# Mutating a minibinder against a ChlI/MoxR AAA lid domain

The target was a ChlI/MoxR AAA lid domain-containing protein.

Target sequence: MAAVHLEEKVLDYVVELGFATREPTAYGMEDLEDLIEFGTSPRATIFLARTSRARAYVQGRDFVMPDDVKAMAPLVLRHRLRTTYEADARGIDADEIMRRVLAAVPAP

Starting binder sequence: MTPEEEYAEAYRILAGALRSVARFGATMDDSPEDKRRYSDLLDYLESAIDAVEEADRNARADRARKANQ

The predicted pose of the binder on its target:
Amino acid sequence: MAAVHLEEKVLDYVVELGFATREPTAYGMEDLEDLIEFGTSPRATIFLARTSRARAYVQGRDFVMPDDVKAMAPLVLRHRLRTTYEADARGIDADEIMRRVLAAVPAP
Amino acid sequence: MTPEEEYAEAYRILAGALRSVARFGATMDDSPEDKRRYSDLLDYLESAIDAVEEADRNARADRARKANQ
Repeated sequence: MAAVHLEEKVLDYVVELGFATREPTAYGMEDLEDLIEFGTSPRATIFLARTSRARAYVQGRDFVMPDDVKAMAPLVLRHRLRTTYEADARGIDADEIMRRVLAAVPAP
Repeated sequence: MTPEEEYAEAYRILAGALRSVARFGATMDDSPEDKRRYSDLLDYLESAIDAVEEADRNARADRARKANQ
């Protein structure tokens, strides 16, 4: 797996997805600030990068595509988010939050 | 088992772990039991990634050792 390339643009995308859960207002998602109690950690960002490389690898590629990150982000990051009581009361779960994050953060 | 055979086995396990995460993630609900099972599955996926990386290092080390003989 060491041979699977993660270009700088794609790595930046991985980092920005994690950052958007911590600073949603920076991405115009001001309503999410009250819905996320704990955003993802740097460890979750590292795991997203590792799993994106793993996905490319098993698909027979030696490079990560933005689509690998998009496929893995909800699977990895949904588990690393903590929603607020406000989110629970509104029926807004981590999957919906990740859907909004993916829609707001531009892929390279 | 040769380093290449260990690498091939680790690859198959990784591919299976990725499919299992995707499949269970698509069908699980918010129950504490499903959340726990998903957490265990993600830990297993991480272990499978670790195993592939270790097998790759071992295969590279073996190749380097033989090239120096």

All structures and outcomes described here came from a structure prediction model rather than from measurements, and real binding may differ.

1. The first trial paired Tyr38His with Glu53Asp in the binder's second helix, and was predicted to weaken binding relative to the starting design. Tyr38 had hydrogen-bonded to the backbone of target Leu75 and rested against Arg78, while Glu53 had touched target Met1 and formed a salt bridge with Arg50. The variant could not be placed reliably, leaving its contacts unknown, and was dropped.

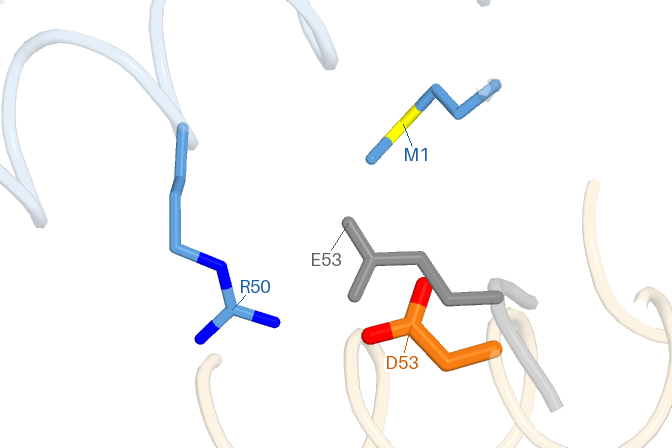
Glu53Asp overlaid on the earlier pose, with the old side chain gray, the new one orange, and target Met1 and Arg50 blue. Each close-up shows one of several predicted models, with close polar atoms joined by dashes; only those that persist from model to model count as bonds in the text.

2. Tyr7Phe in the first helix and Ser39Gly in the second were together computed to be unfavorable. Each removed a hydroxyl group from a residue that had made a hydrogen bond, Tyr7 with target Tyr57 and Ser39 with target His79. Without a dependable model of the complex, it was unclear whether either bond mattered. The starting design stayed.

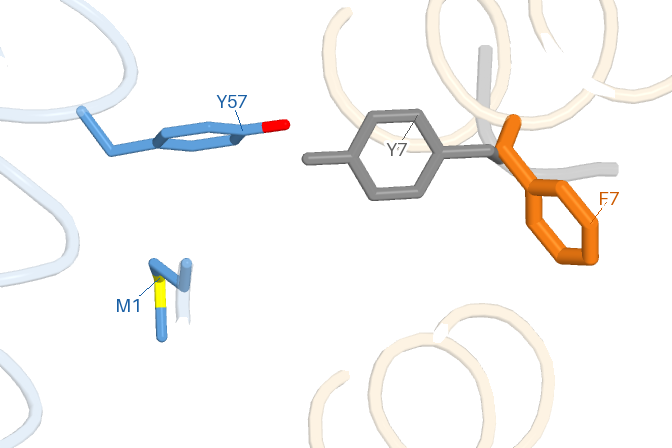
Tyr7Phe overlaid on the earlier pose, beside target Met1 and Tyr57.

3. For Tyr38Leu, Asp50Trp and Glu53Asp, the predicted effect was negative. Leucine could not reproduce the hydrogen bond from Tyr38 to target Leu75, nor tryptophan the salt bridge from Asp50 to target Arg50. Those losses may have contributed, but the variant's placement was uncertain. None of the mutations was kept.

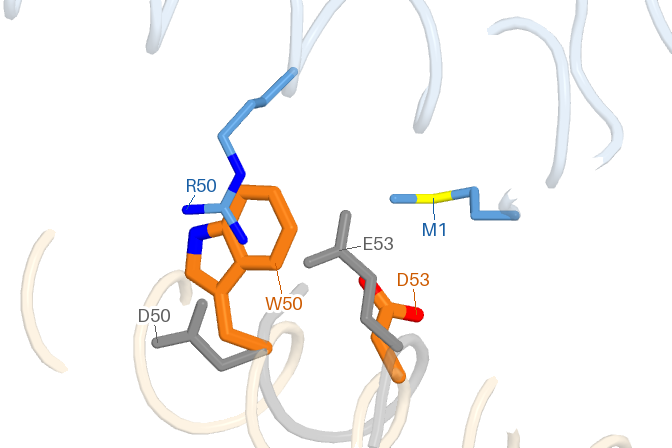
Glu53Asp and Asp50Trp superimposed on the earlier pose, with target Met1 and Arg50.

4. Ala22Glu and Lys35Glu, one in each helix, were predicted to strengthen binding and gave the best design so far. Ala22 had only grazed target Leu75, whereas Glu22 packed against it. Glu35 hydrogen-bonded to target His79, which the lysine had hardly reached, and binder Leu42 gained contact with target Phe47. Added negative charge plausibly suited this arginine-rich surface, though neither mutation was tested alone.

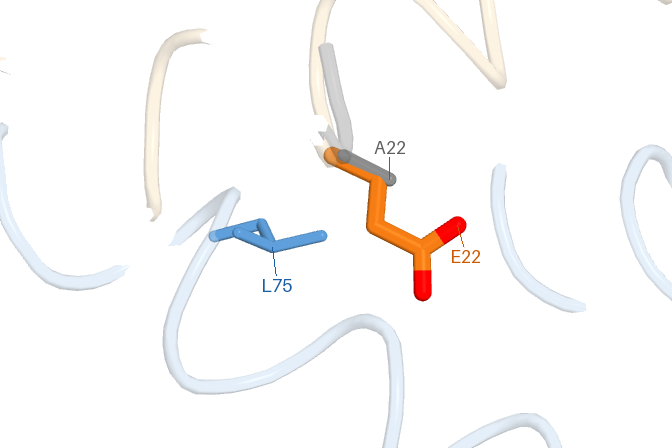
Ala22Glu beside target Leu75.

5. The first-helix pair Tyr11Ile and Leu18Trp was computed to be strongly unfavorable and was discarded. Tyr11 had lain against target Tyr57 and Val58, hydrogen-bonding to the latter's backbone, and Leu18 had nestled among target Ala54, Val58 and Met72. Tryptophan may have been too bulky for that hydrophobic patch, but no trustworthy arrangement emerged to confirm this.

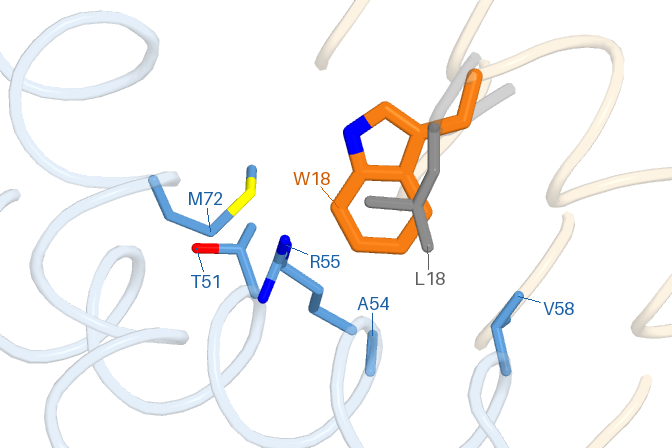
Leu18Trp overlaid on the earlier pose, among target Thr51, Ala54, Arg55, Val58 and Met72.

6. Tyr38Asn with Asp56Gly, both in the second helix, had a large negative predicted effect and was set aside. Tyr38 had contacted target Leu75, Arg78 and His79, while Asp56 had only brushed target Met1 and Ala2. The new contacts were unresolved, but asparagine offered less packing surface than a ring, and glycine may have loosened the helix.

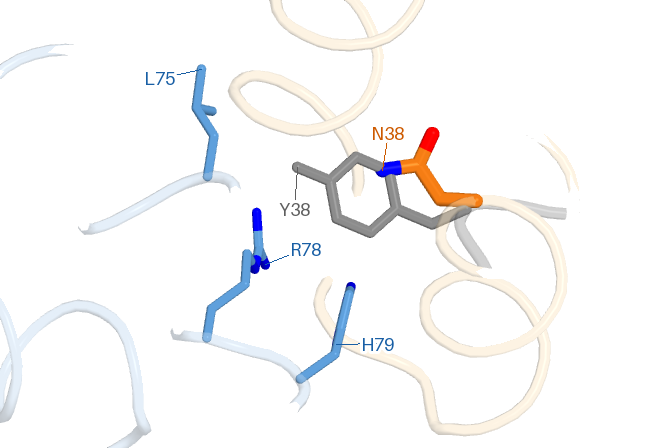
Tyr38Asn superimposed on the earlier pose, with target Leu75, Arg78 and His79.

7. Combining Tyr11Met and Ile49Val was predicted to weaken binding greatly, so neither was retained. Methionine replaced the ring that had met target Tyr57 and Val58. Valine took a carbon from the second helix's Ile49, which had fitted among target Met1, Arg50, Thr51 and Ala54. Poorer packing was a possible cause, although the model settled on no reliable complex.

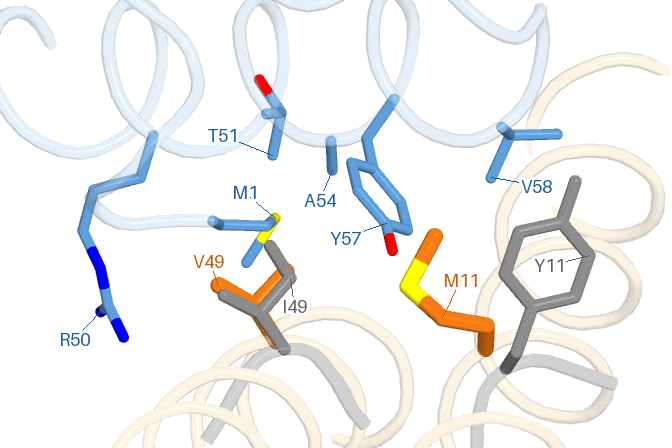
Ile49Val and Tyr11Met with target Met1, Arg50, Thr51, Ala54, Tyr57 and Val58.

8. Tyr7Leu and Val52Leu were computed to be favorable, and both entered the best design so far. Leu7 gave up the tyrosine's hydrogen bond and most of its contact with target Tyr57. From the second helix, Leu52 kept the valine's packing against Tyr57 and also reached target Met1. The wider hydrophobic contact may have outweighed the loss at position 7.

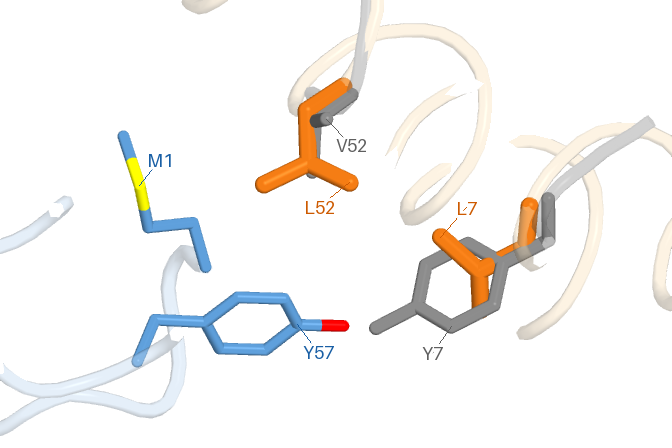
Val52Leu and Tyr7Leu near target Met1 and Tyr57.

9. The single mutation Tyr44His, in the second helix, had a positive predicted effect and was carried forward. Neither tyrosine nor histidine made a consistent contact with the target at this position, so the contacts did not explain the gain.

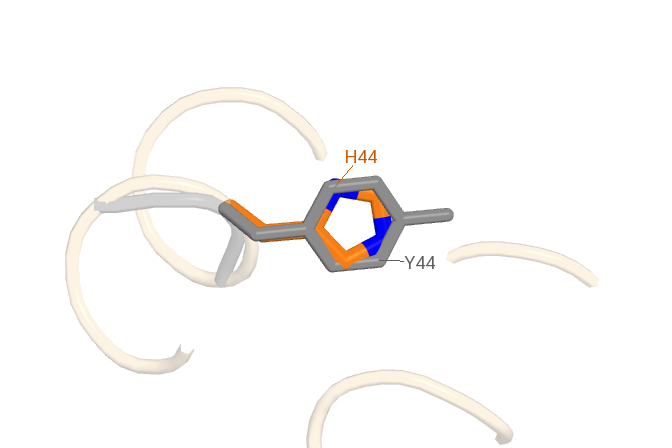
Tyr44His, with no target residue close enough to be drawn.

10. Asp50Asn with Glu53Asp was computed to be roughly neutral, leaving the best design so far unchanged. At binder position 50, a salt bridge to target Arg50 became a hydrogen bond. Asp53 preserved both the glutamate's salt bridge to that arginine and its packing against target Met1. The arginine thus kept both partners, which may explain the tolerance.

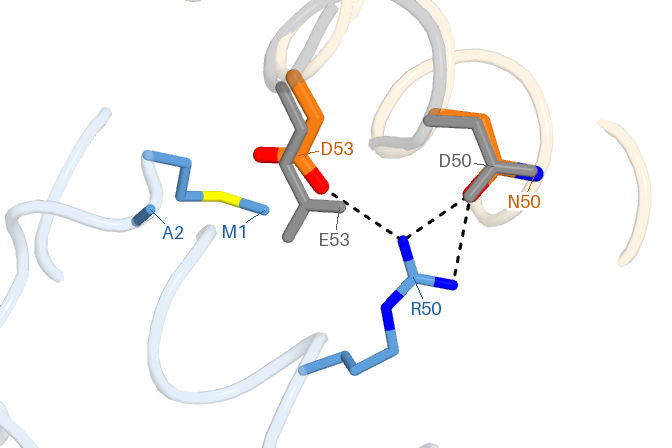
Glu53Asp and Asp50Asn with target Met1, Ala2 and Arg50.

11. Ala15Gln in the first helix and Leu45Tyr in the second were predicted to weaken binding sharply and were rejected. Position 15 still touched target Val58, and Tyr45 added target Met72 to the leucine's contact with Thr51. However, binder Leu14 lost its packing against target Ala54, and the backbone of binder Gly25 lost its hydrogen bond to target Arg78. The larger side chains may have shifted how the helices sat.

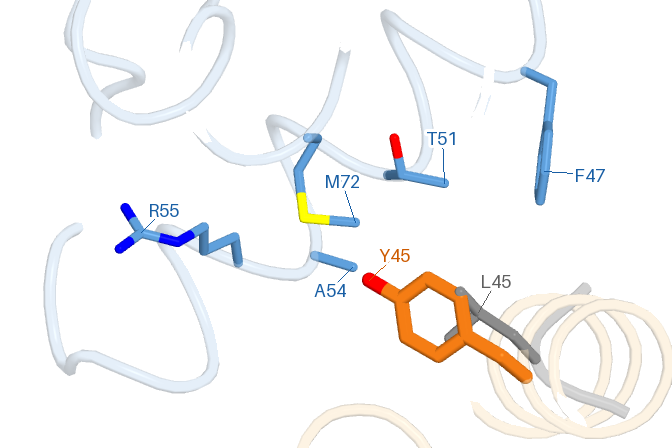
Leu45Tyr among target Phe47, Thr51, Ala54, Arg55 and Met72.

12. The predicted effect of Tyr11Gln, Tyr38His and Glu53Asp was positive, and all three were adopted. Gln11 let go of target Val58 but stayed against Tyr57 and hydrogen-bonded to it. His38 retained the bond to the backbone of target Leu75, packing there instead of on Arg78 and His79. Asp53 kept the salt bridge to target Arg50 but not the packing on Met1. Elsewhere, binder Leu18 reached target Arg55 and binder Glu35 formed a salt bridge with target Arg78, while binder Gly25 and Asp56 lost hydrogen bonds. Two of these mutations had been computed to be unfavorable in trial 1, so their effect apparently depended on Gln11 or on the changes accepted since.

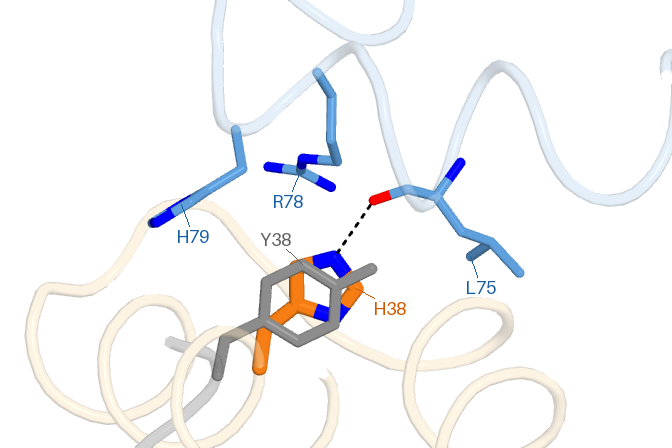
Tyr38His beside target Leu75, Arg78 and His79.

13. Ser39Gly and Asp56Glu were predicted to strengthen binding and joined the best design so far. Position 39 scarcely met target His79 before or after. Asp56 had only skimmed target Met1, but Glu56, one carbon longer, hydrogen-bonded to its backbone and to target Tyr57. That reach offered a plausible explanation, though the two mutations were not separated.

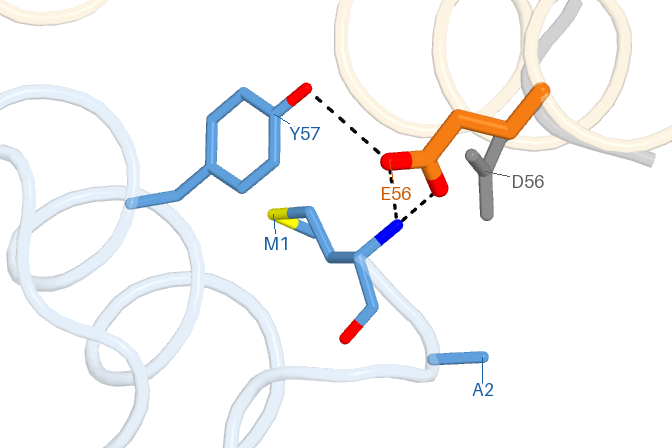
Asp56Glu with target Met1, Ala2 and Tyr57.

14. On its own, Ala15Phe was computed to be highly unfavorable and was not kept. The alanine's methyl group had sat directly against target Val58. Although the variant could not be positioned with confidence, the result suggested that there was little room here, consistent with the glutamine in trial 11.

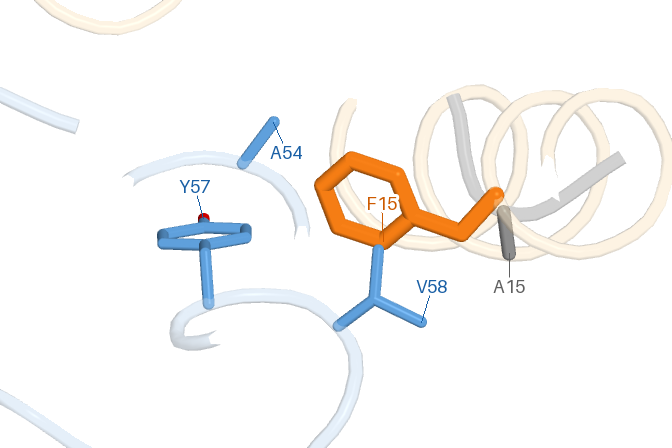
Ala15Phe overlaid on the earlier pose, near target Ala54, Tyr57 and Val58.

15. Leu14Ile, Asp50Pro and Leu52Glu had a strongly negative predicted effect and were dropped. Ile14 hardly reached target Ala54 and Val58, where leucine had packed, and Pro50 lost the salt bridge to target Arg50. Glu52 stayed against target Met1 and Tyr57 and added hydrogen bonds to both, but binder Ile49, Asp53 and Glu56 each lost a contact. Proline, which cannot donate a backbone hydrogen bond, may also have distorted the second helix.

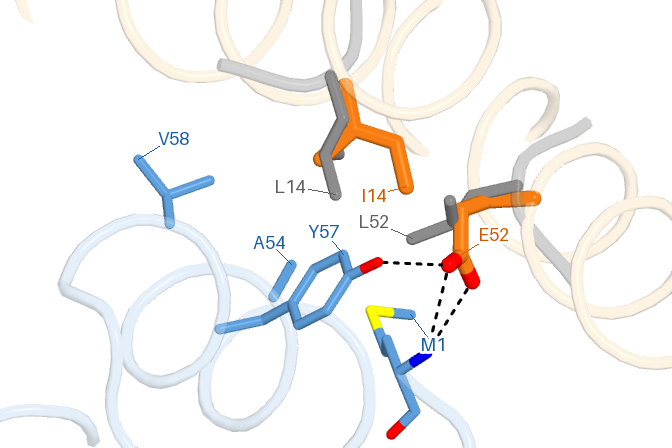
Leu52Glu and Leu14Ile with target Met1, Ala54, Tyr57 and Val58.

16. Ala15Phe, paired with Met28Asp in the loop between the helices, was predicted to weaken binding greatly and was discarded. Phe15 still touched target Val58, but position 28 traded packing against target Arg78 for a probably repulsive approach to target Asp95. Binder Glu46 lost its salt bridge to target Arg43, and binder Asp53 and Glu56 each lost a hydrogen bond. Given trial 14, the phenylalanine alone could have accounted for the result.

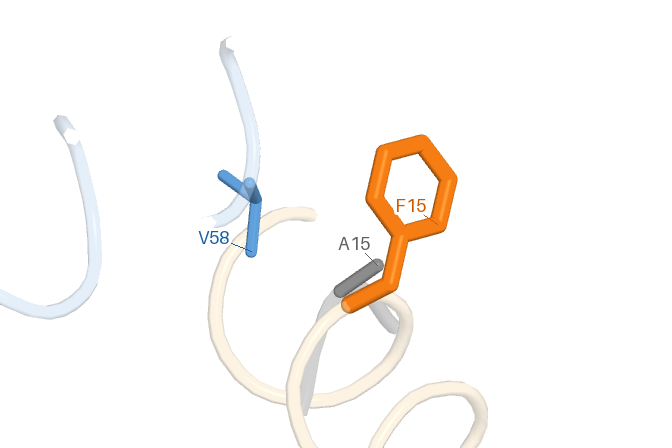
Ala15Phe beside target Val58.

17. Together, Ala15Ser, Glu22Leu and the loop mutation Asp29Asn were computed to be very unfavorable, and none was retained. Serine put a polar group where alanine had met target Val58, and leucine could not keep the salt bridge that Glu22 by then made with target Arg55. Asp29 had made only glancing contact with target Arg78. The variant's placement was unreliable, so the cause remained open.

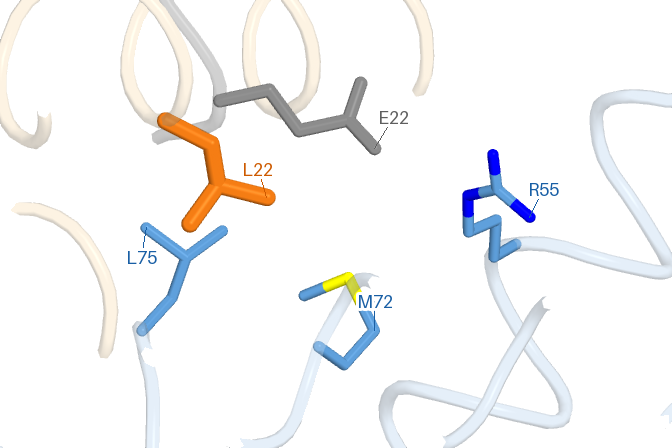
Glu22Leu superimposed on the earlier pose, with target Arg55, Met72 and Leu75.

18. Gln11Ala and Asp29Ser left predicted binding essentially unchanged and were not adopted. Ala11 lost the glutamine's hydrogen bond and most of its packing with target Tyr57, and binder Glu56 lost its bond to the same tyrosine. Position 29 remained at the fringe of target Arg78. These hydrogen bonds to Tyr57 therefore seemed dispensable.

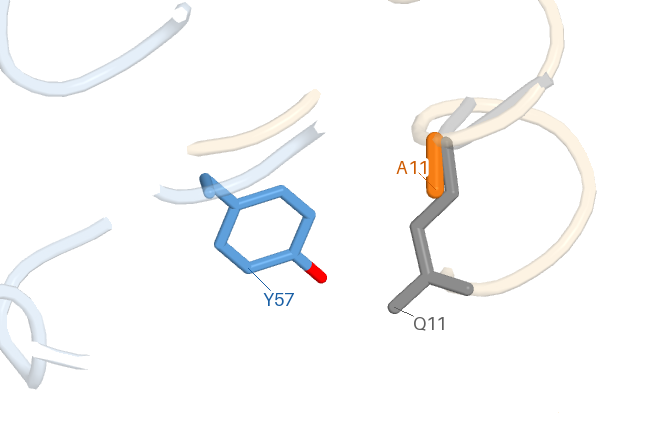
Gln11Ala beside target Tyr57.

19. Glu56Pro was predicted to weaken binding severely and was rejected. Glu56 had hydrogen-bonded to target Tyr57 and the backbone of Met1, whereas proline made no lasting contact. Binder Glu46 also lost its salt bridge to target Arg43, although binder Asp30 gained one with target Arg78. Both the lost bonds and strain in the helix may have contributed.

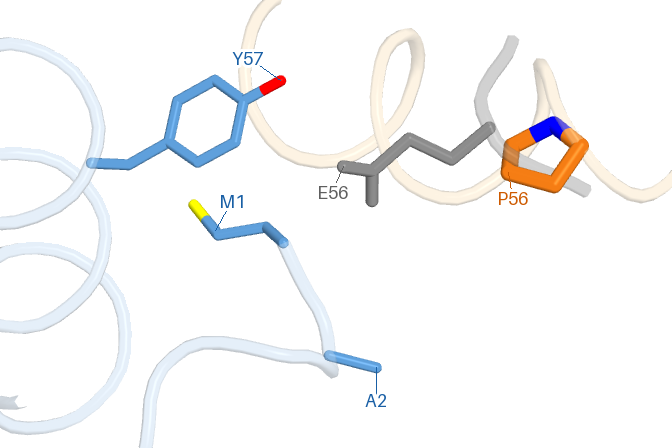
Glu56Pro with target Met1, Ala2 and Tyr57.

The best design overall came from trial 13 and was computed to be far more favorable than the start, with a confidently predicted interface. It carried Tyr7Leu, Tyr11Gln, Ala22Glu, Lys35Glu, Tyr38His, Ser39Gly, Tyr44His, Val52Leu, Glu53Asp and Asp56Glu.

Final binder sequence: MTPEEELAEAQRILAGALRSVERFGATMDDSPEDERRHGDLLDHLESAIDALDEAERNARADRARKANQ

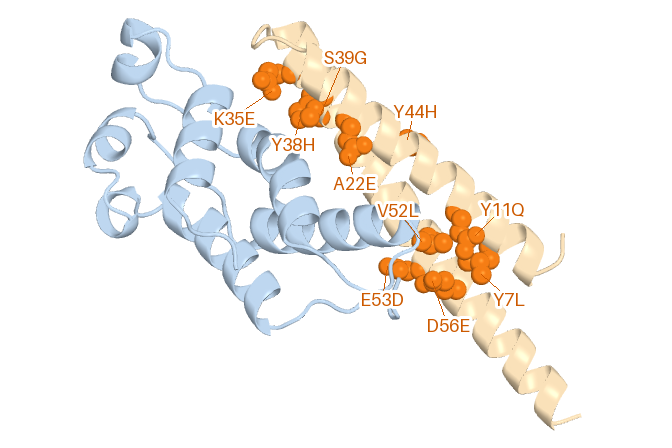
The final complex, with the target pale blue, the binder pale orange, and side chains that differ from the start as orange spheres.

Against this target, the predictions favored a closely fitted aliphatic center. Binder Leu14, a small Ala15 and Leu18 gathered around target Val58. Binder Leu42, Leu45 and Ile49 covered target Phe47, Thr51 and Ala54, and binder Leu52 spanned target Met1 and Tyr57.

Around that center, they favored acidic side chains facing the target's arginines: Glu22 with Arg55, Glu35 with Arg78, Glu46 with Arg43 and Arg50, and Asp50 and Asp53 with Arg50. Histidine or tyrosine at binder position 38 could hydrogen-bond to the backbone of target Leu75, as glutamate at 56 did to that of target Met1. Binder positions 7 and 11 did not need aromatic rings, and histidine was preferred to tyrosine at 44 for reasons unknown.

The clearest things to avoid, according to the predictions, were bulk at binder position 15 and proline at 56. Large aromatics at 18 or 45, proline at 50, an acid at 28 and loss of the acid at 22 were also suspect, although each was tried only alongside other mutations.